Side-chain swaps in an antibody Fv against CowN

The target was the N(2)-fixation sustaining protein CowN from Rhodobium.

Target sequence: MDRYVTFKGLDCDGDADRLIARLKELSGRGTGSRWEAYFTDKLAQNARMGQDHLFFVGAHVNTLRSFFEECDDADALELLDHLELNCC

Starting Fv, with the heavy chain (HC) and light chain (LC) each numbered sequentially: VH: QVQLPESGPRLVKPSETLSLTCSVSGESVSNKDYYWTWIRQHPGKGLEWIGNIRGPRIIYYSPSLKTRLTISIDTSKNQFYLRLNSATAADTAVYYCARQSRIEVDEFLSKYKMDVWGQGTTVTVSS VL: DIVMTQSPLSLPVTPGEPASISCRSSQSLEQLFGYYYLDWYLQKPGQSPQLLIYLASNRASGVPDRFSGSGSGTYFTLKISRVEAEDVGVYYCMQSWRYPYTFGQGTKVEIK

Predicted starting complex, target first:
């Protein structure tokens, strides 16, 4: 039970990439069409400013949480919580 | 009409497990529009948020308590629970359960407010 | 954790007078679109807390309009335009910007 030794095995950029991949997967489905347009625009803005996915997650935590809550995606919410506590 | 009575032992010995039940009436604990929340208030002091749960899998814990803390839900009894292991005198408090109700702030943002509270139950951790 | 600091901690008032309580956060409570995740609660003597204000300035249902909230960023204020006897108790600000949610120390409002 030493998973709390957080700096060993911590992959903040990988975890952020996984969260954004899940975001794109879910927002692209028919029930999330407004979310797809919204996040596509915000991700494009983030990229134009030269910022990575981890920066995006830190800047949009509450919007991301609202989206994943609407999707009822407990695994994504757990990953987001991990990122907020350990990486952002 | 939504009511959240807390129940459990009023006295807990040091090192034992503090266990409390919140019995929910007037609303289903499985309703996705709500988080079910535990808050405590130490003697003569302010409020401390402990954690919350939405359904069996979406759970948030206060980091200071996380290693000792379990929050769980029983949909068949319409109850949710607090379990805090290895109790110490510092865990002496009035414990409240509360409902966090969803507010749509705008098209892309939700917020939760604690709009219904239980009456509170006093737990003393003492020899 | 975001630290919430209230001032004053004790506020004696005469009924009919205005009252003002401030709350400062250790970090900005603003989401990107100008939403401030600060709430105010009142705990009357012998009672459970009750929600007064959410998102810095919105009154909860049933809360009289003599209560108003304002502020932005890291500094927020609760005002009571004319204090009534039933307004005594302890007022708490709380941030709901990031987990864990955290409260201020409380401001005890009492009749002097």

All structures and outcomes here were computed, and none was measured by experiment.

The first candidate was HC F108K. The phenylalanine, in CDR-H3, had packed against R34, W35 and Y38 of CowN. Predicted binding deteriorated sharply after the swap, and the starting design remained the current lead. The complex could not be placed reliably. A charged, flexible lysine probably suited this aromatic patch poorly, especially beside the target's positive R34.

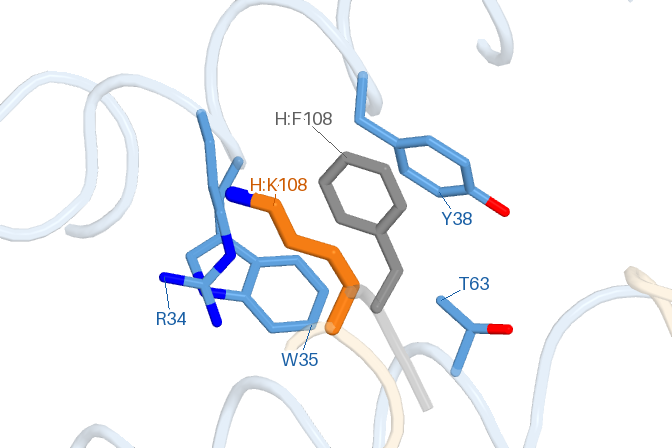
HC F108K laid onto the earlier pose near CowN R34, W35, Y38 and T63, with the old side chain gray, the new one orange and target residues blue. The close-ups each come from a single predicted structure, whose polar contacts are dashed; the discussion ignores those that don't recur across predictions.

LC Y37R replaced a CDR-L1 tyrosine that lay against CowN N62. With it applied, binding was expected to go down steeply, and it was dropped. No dependable pose emerged. A long, positive side chain may have been hard to accommodate at this spot.

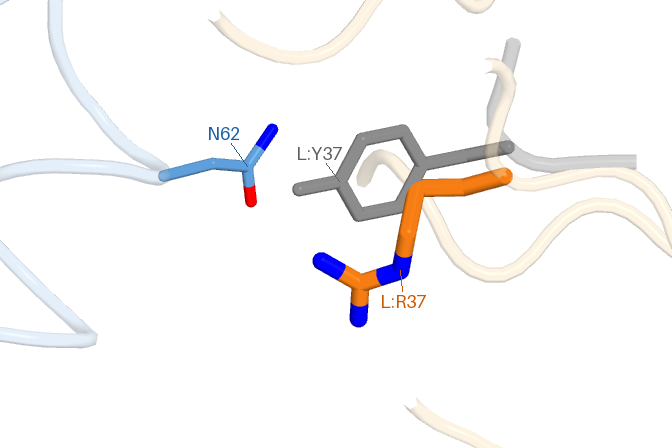
LC Y37R overlaid on the earlier pose, with CowN N62.

HC I58L altered a CDR-H2 residue that packed on the target's A74 and L77. With leucine in place, the binder was predicted to bind worse, so isoleucine stayed. Leucine reached the same residues, but HC Y112 lost its hydrogen bond to CowN E69 and LC Y37 came off CowN N62. The different branching may have shifted the fit, though the local contacts did not explain the result.

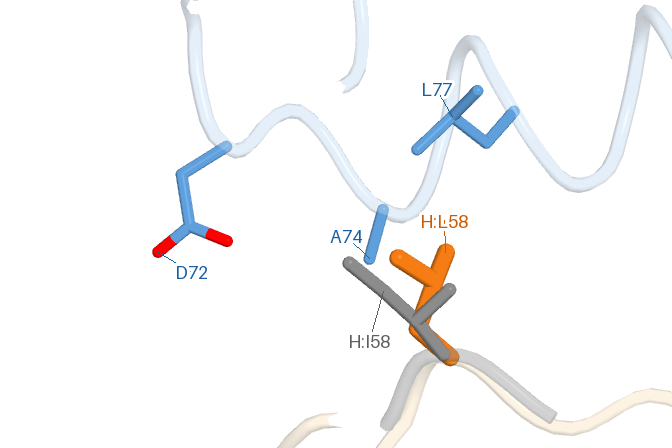
HC I58L beside CowN D72, A74 and L77.

One candidate combined HC F108T, HC L109I and LC L32I. On the target, the old residues had touched the R34, W35 and Y38 patch, N62 and T63, and H60, respectively. The model said the swaps greatly weakened the interface, and none was kept. It found no convincing pose. Losing the aromatic ring was a plausible cause, but could not be separated from the other changes.

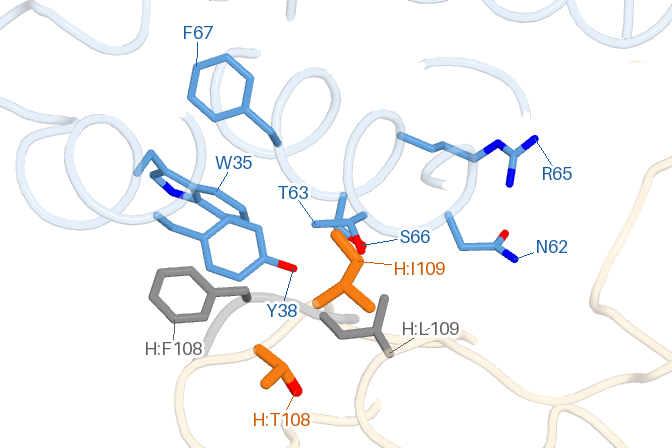
HC F108T and L109I laid onto the earlier pose among CowN W35, Y38, N62, T63, R65, S66 and F67.

HC Y35A changed a CDR-H1 tyrosine that both packed on CowN E69 and hydrogen-bonded to it. Computed binding deteriorated, and the current lead stood. The pose became uncertain. Alanine has neither a ring nor a hydroxyl, so it presumably left that glutamate less well held.

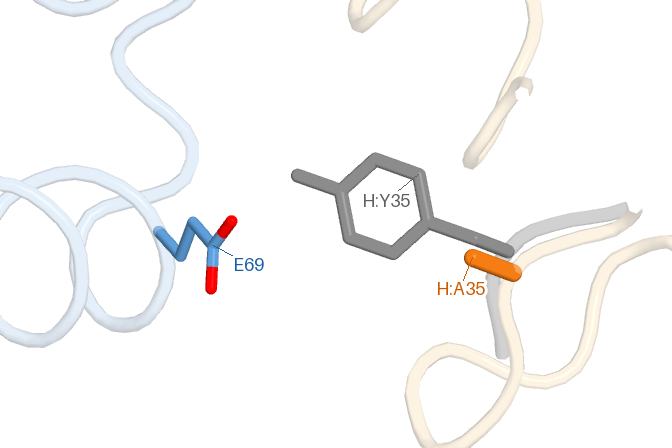
HC Y35A with CowN E69.

LC Q31L replaced a CDR-L1 glutamine resting on CowN N62. Binding was forecast to stay about flat, and the swap was not adopted. Leucine only grazed N62, which suggested that close packing from this position mattered little.

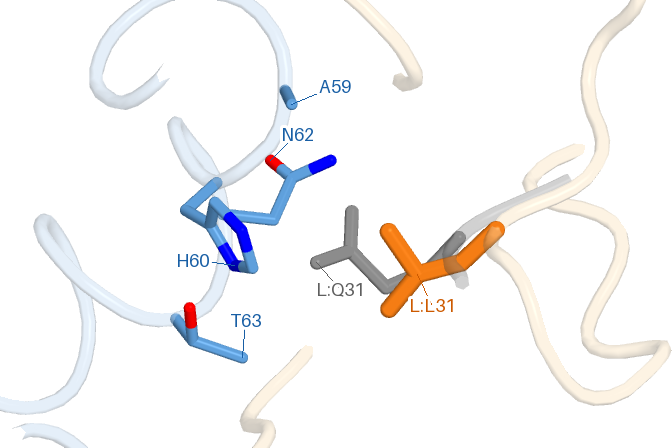
LC Q31L near CowN A59, H60, N62 and T63.

HC S110T, LC W97F and LC Y101P came together. In CDR-H3, S110 had made a backbone hydrogen bond to CowN S66. In CDR-L3, W97 had made one to CowN N62 and packed against it, while Y101 had no steady target contact. With these in place, the binder was predicted to bind better, and this candidate became the current lead.

Both backbone bonds survived, though F97 no longer packed on N62, and P101 still had no steady contact. LC Y99 gained a backbone hydrogen bond to CowN E84, while HC Y112 let go of CowN E69 and LC Y37 loosened from N62. Threonine and proline restrict backbone motion and may have settled the loops favorably, but no single swap could be credited.

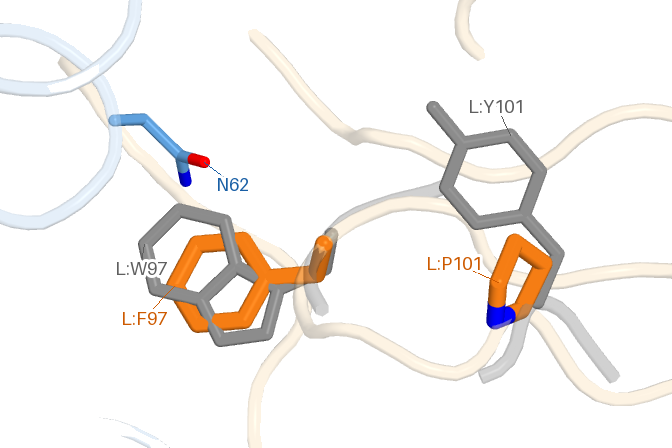
LC W97F and Y101P, with CowN N62.

The next candidate carried HC I58W, HC E107Y and LC R98H. I58 had packed on the target's A74 and L77, and E107 had lain against its R34 with a backbone hydrogen bond. R98 had bonded to the backbone of CowN G58, packed on its V61 and E84, and formed a salt bridge with E84. The modelled interface weakened greatly, and the set was discarded. No reliable pose was found. Tryptophan may have crowded its site, and the shorter, mostly neutral histidine was unlikely to keep the salt bridge, but the causes remained entangled.

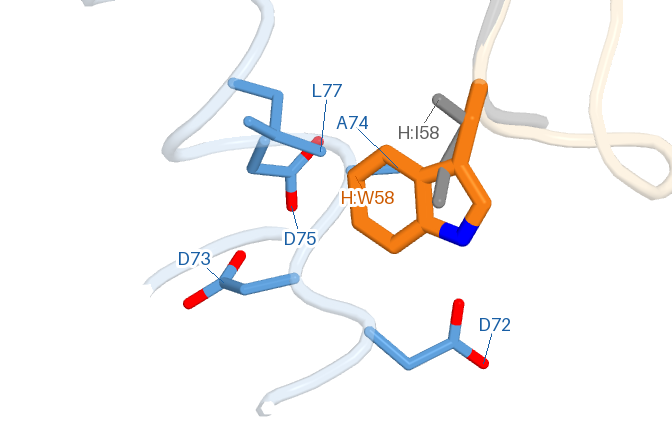
HC I58W overlaid on the earlier pose beside CowN D72, D73, A74, D75 and L77.

HC R54K, L109F and T110D were tried together. R54, in CDR-H2, had packed on CowN E69, bonded to its backbone and formed a salt bridge with CowN D72. L109 had touched the target's N62 and T63, and T110 had a backbone bond to its S66. Predicted binding deteriorated sharply, so all were left behind.

K54 formed a salt bridge with E69, F109 had no steady contact, and D110 merely packed on S66. HC R57 traded CowN D75 for D72, HC K32 lost its salt bridge to D72, HC I58 left CowN A74, and HC Y60 gained a hydrogen bond to E69. The binder appeared to have slid along the acidic surface, where new pairings did not make up for the old ones.

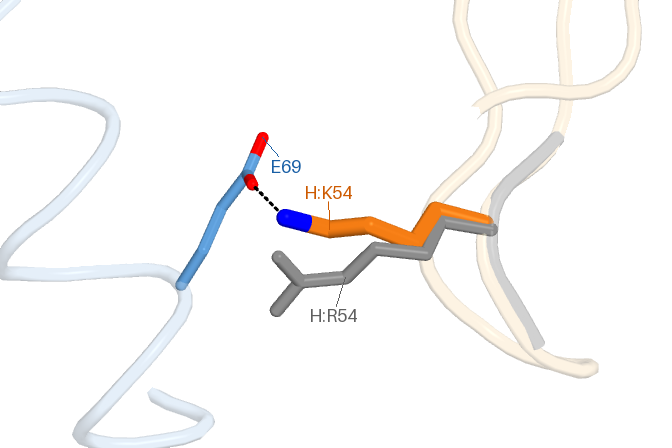
HC R54K with CowN E69, the old binder laid onto the new pose.

HC F108R returned to the phenylalanine on the target's R34, W35 and Y38. Binding was expected to go down steeply, and the current lead held. Arginine still packed on W35 and Y38 but lost R34. Its flat guanidinium group can stack on rings, yet here, as with lysine, a positive charge seemed a poor substitute for a nonpolar ring beside R34.

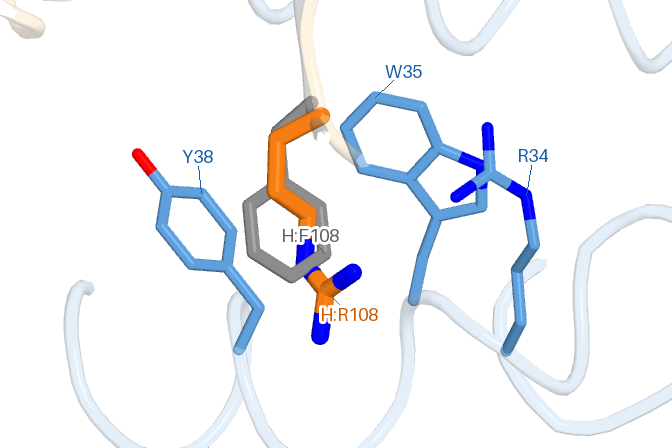
HC F108R against CowN R34, W35 and Y38.

HC K32E reversed the charge of a CDR-H1 lysine that, in the current lead, packed on CowN D72 and formed a salt bridge with it. The binder was predicted to bind worse, and lysine was retained. Glutamate sat close to D72, probably turning attraction into repulsion. LC Q31 also lost a hydrogen bond to CowN N62.

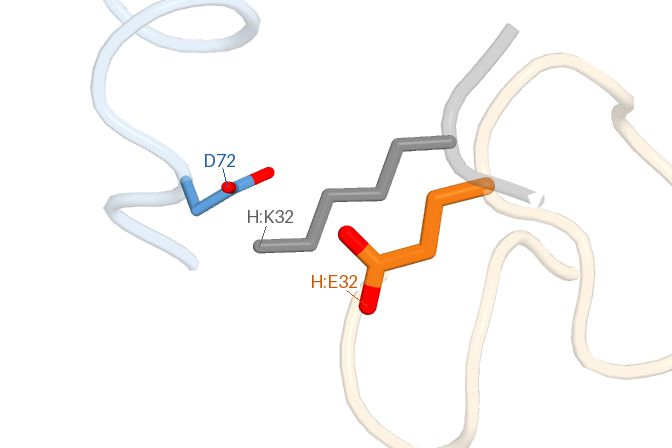
HC K32E beside CowN D72.

HC R57N, Y60D and F108Y formed another candidate. In CDR-H2, R57 had packed on CowN A74 and paired with its D75, while Y60 had rested on its D81. F108 had covered the target's aromatic patch. The model said the interface became much weaker, and nothing was carried forward. The pose was unresolved. Removing a positive charge and adding a negative one opposite acidic residues was a likely burden, so the tyrosine at 108 could not be judged separately.

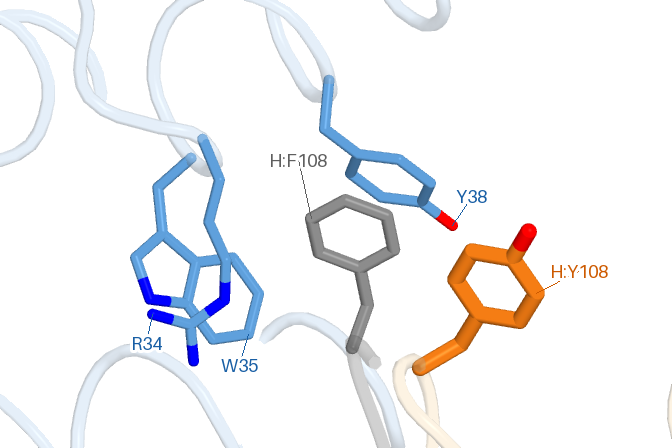
HC F108Y laid onto the earlier pose, with CowN R34, W35 and Y38.

HC E107Y was then combined with HC L109S and LC Q31N. E107 had contacted CowN R34, L109 had packed on its N62 and T63, and Q31 had packed on and hydrogen-bonded to N62. Computed binding deteriorated greatly, and the candidate was set aside. It had no trustworthy pose. Serine may have offered too little packing surface, and tyrosine removed a negative charge near R34, but neither effect was isolated.

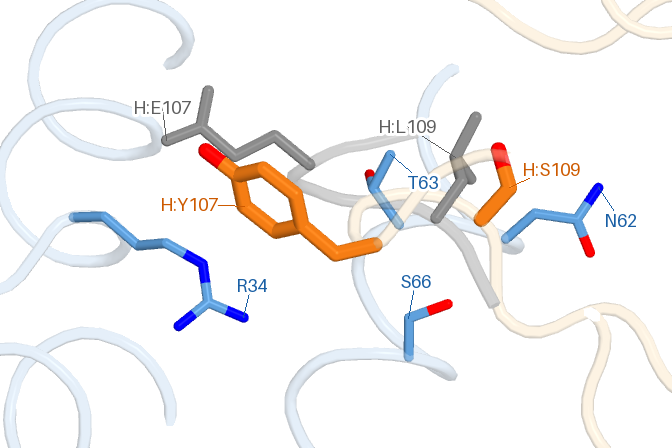
HC E107Y and L109S overlaid on the earlier pose near CowN R34, N62, T63 and S66.

LC Y37L replaced a tyrosine that by then only brushed CowN N62. With this swap applied, binding was expected to go up, and it became part of the current lead. Leucine also made only glancing contact. HC K111 gained a hydrogen bond to N62, despite coming near the like charge of CowN R65, and HC L109 came off CowN T63. The benefit seemed indirect: a compact, neutral residue may have let CDR-H3 settle in a way that neither tyrosine nor arginine allowed.

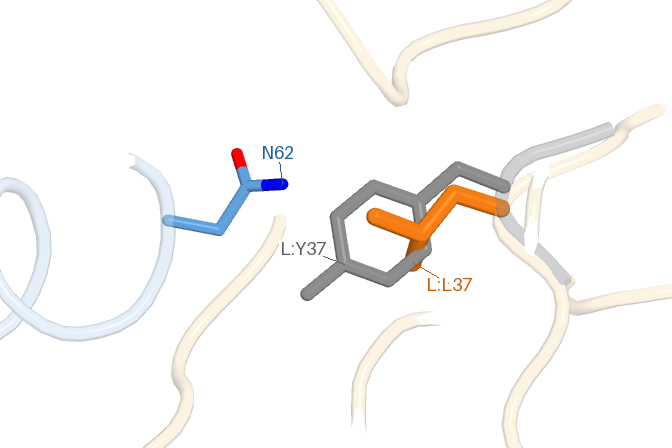
LC Y37L with CowN N62.

HC K32R, HC R57Y and LC Y99E were applied together. K32 had paired with CowN D72, and R57 with its D75 while packing on A74. Y99 had packed on the target's R65 and made a backbone bond to its E84. The binder was predicted to bind far worse, and the swaps were dropped. No firm pose was obtained. Tyrosine could not replace the salt bridge to D75, and glutamate may have been repelled by the target's D81 and E84, though the individual effects were unknown.

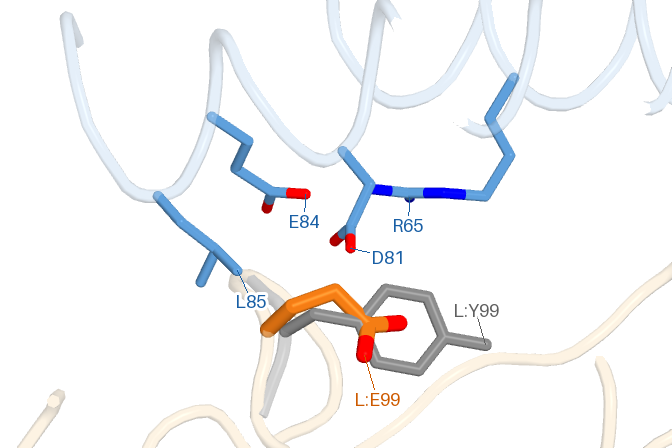
LC Y99E laid onto the earlier pose among CowN R65, D81, E84 and L85.

LC E30L changed a CDR-L1 glutamate with no steady target contact. The modelled interface weakened greatly, and the current lead was unchanged. The complex could not be positioned with confidence, and the contacts offered no explanation.

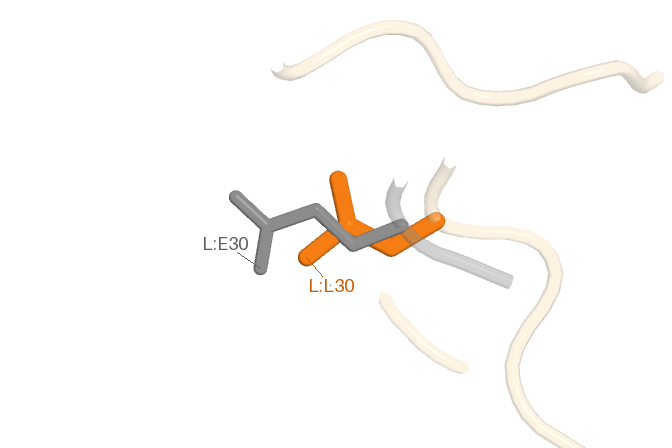
LC E30L, with no target residue close enough to draw.

HC D33N altered a CDR-H1 aspartate that also lacked a steady contact. Predicted binding remained comparable, and the swap was not taken up. Asparagine made no lasting contact either, so the charge here appeared to matter little.

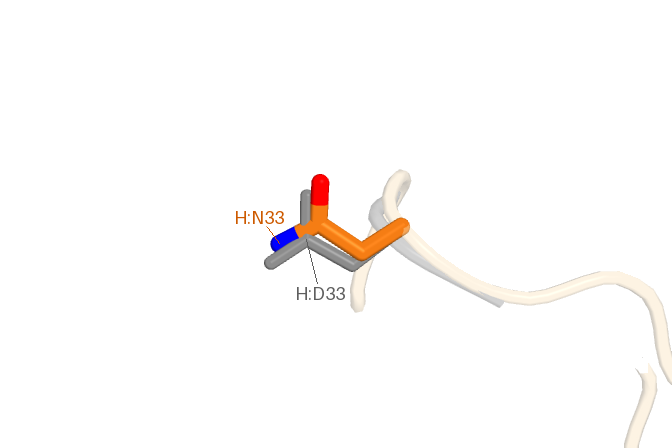
HC D33N, with no target residue within drawing range.

HC K113I, LC E30L and LC Q31D made up another candidate. Of the old residues, only Q31 had steadily touched the target, packing on N62. Binding was forecast to stay about flat, so the current lead stood. None of the new residues held a contact. LC L32 regained its packing on CowN H60, while HC K111 lost its bond to N62 and moved away from CowN R65. E30L was tolerated in this company, perhaps because D31 restored a negative charge to the loop, but that was not tested separately.

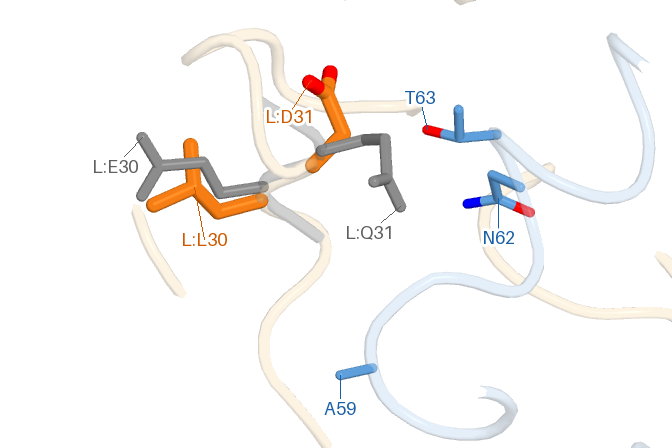
LC Q31D and E30L, with CowN A59, N62 and T63.

The best design overall carried HC S110T with LC Y37L, W97F and Y101P. It was predicted to bind far better than the start, with a confidently modelled interface.

Final Fv: VH: QVQLPESGPRLVKPSETLSLTCSVSGESVSNKDYYWTWIRQHPGKGLEWIGNIRGPRIIYYSPSLKTRLTISIDTSKNQFYLRLNSATAADTAVYYCARQSRIEVDEFLTKYKMDVWGQGTTVTVSS VL: DIVMTQSPLSLPVTPGEPASISCRSSQSLEQLFGYYLLDWYLQKPGQSPQLLIYLASNRASGVPDRFSGSGSGTYFTLKISRVEAEDVGVYYCMQSFRYPPTFGQGTKVEIK

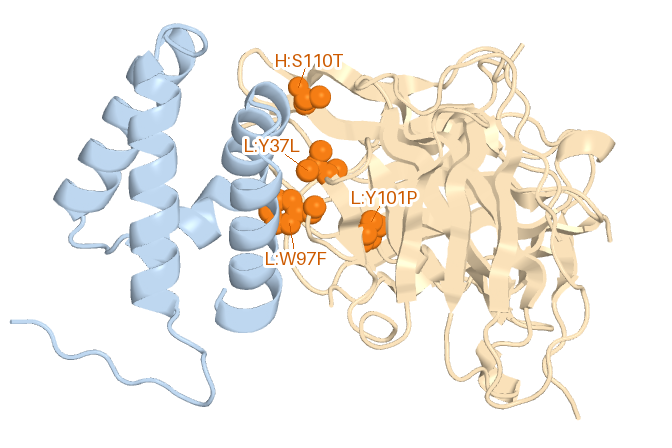
The whole final complex, with CowN pale blue, the binder pale orange and the side chains that differ from the start as orange spheres.

Taken together, the predictions favored a binder that met CowN's largely helical surface with matching charges and a well-placed ring. The target's R34, W35 and Y38 were best served by phenylalanine at HC 108, with HC E107 alongside R34. Its acidic E69, D72 and D75 favored tyrosine at HC 35 and the positive HC K32, R54 and R57. Its A74 and L77 preferred isoleucine to leucine at HC 58. Farther along, HC Y60 and the framework residue HC P63 packed on CowN D81 and L85, LC R98 paired with CowN E84, and LC Y99 lay against CowN R65. Support for R54, R57, Y60, E107, R98 and Y99 came only from contacts and combined swaps.

Around the target's N62 and S66, the predictions favored keeping the backbone hydrogen bonds from LC 97 and HC 110, with leucine at HC 109 and a compact, neutral side chain at LC 37. LC 31 and HC 33 tolerated the changes tried. The swaps to avoid were a positive charge at HC 108 or LC 37, a negative charge facing CowN D72, removal of the HC 35 ring, and LC E30L on its own.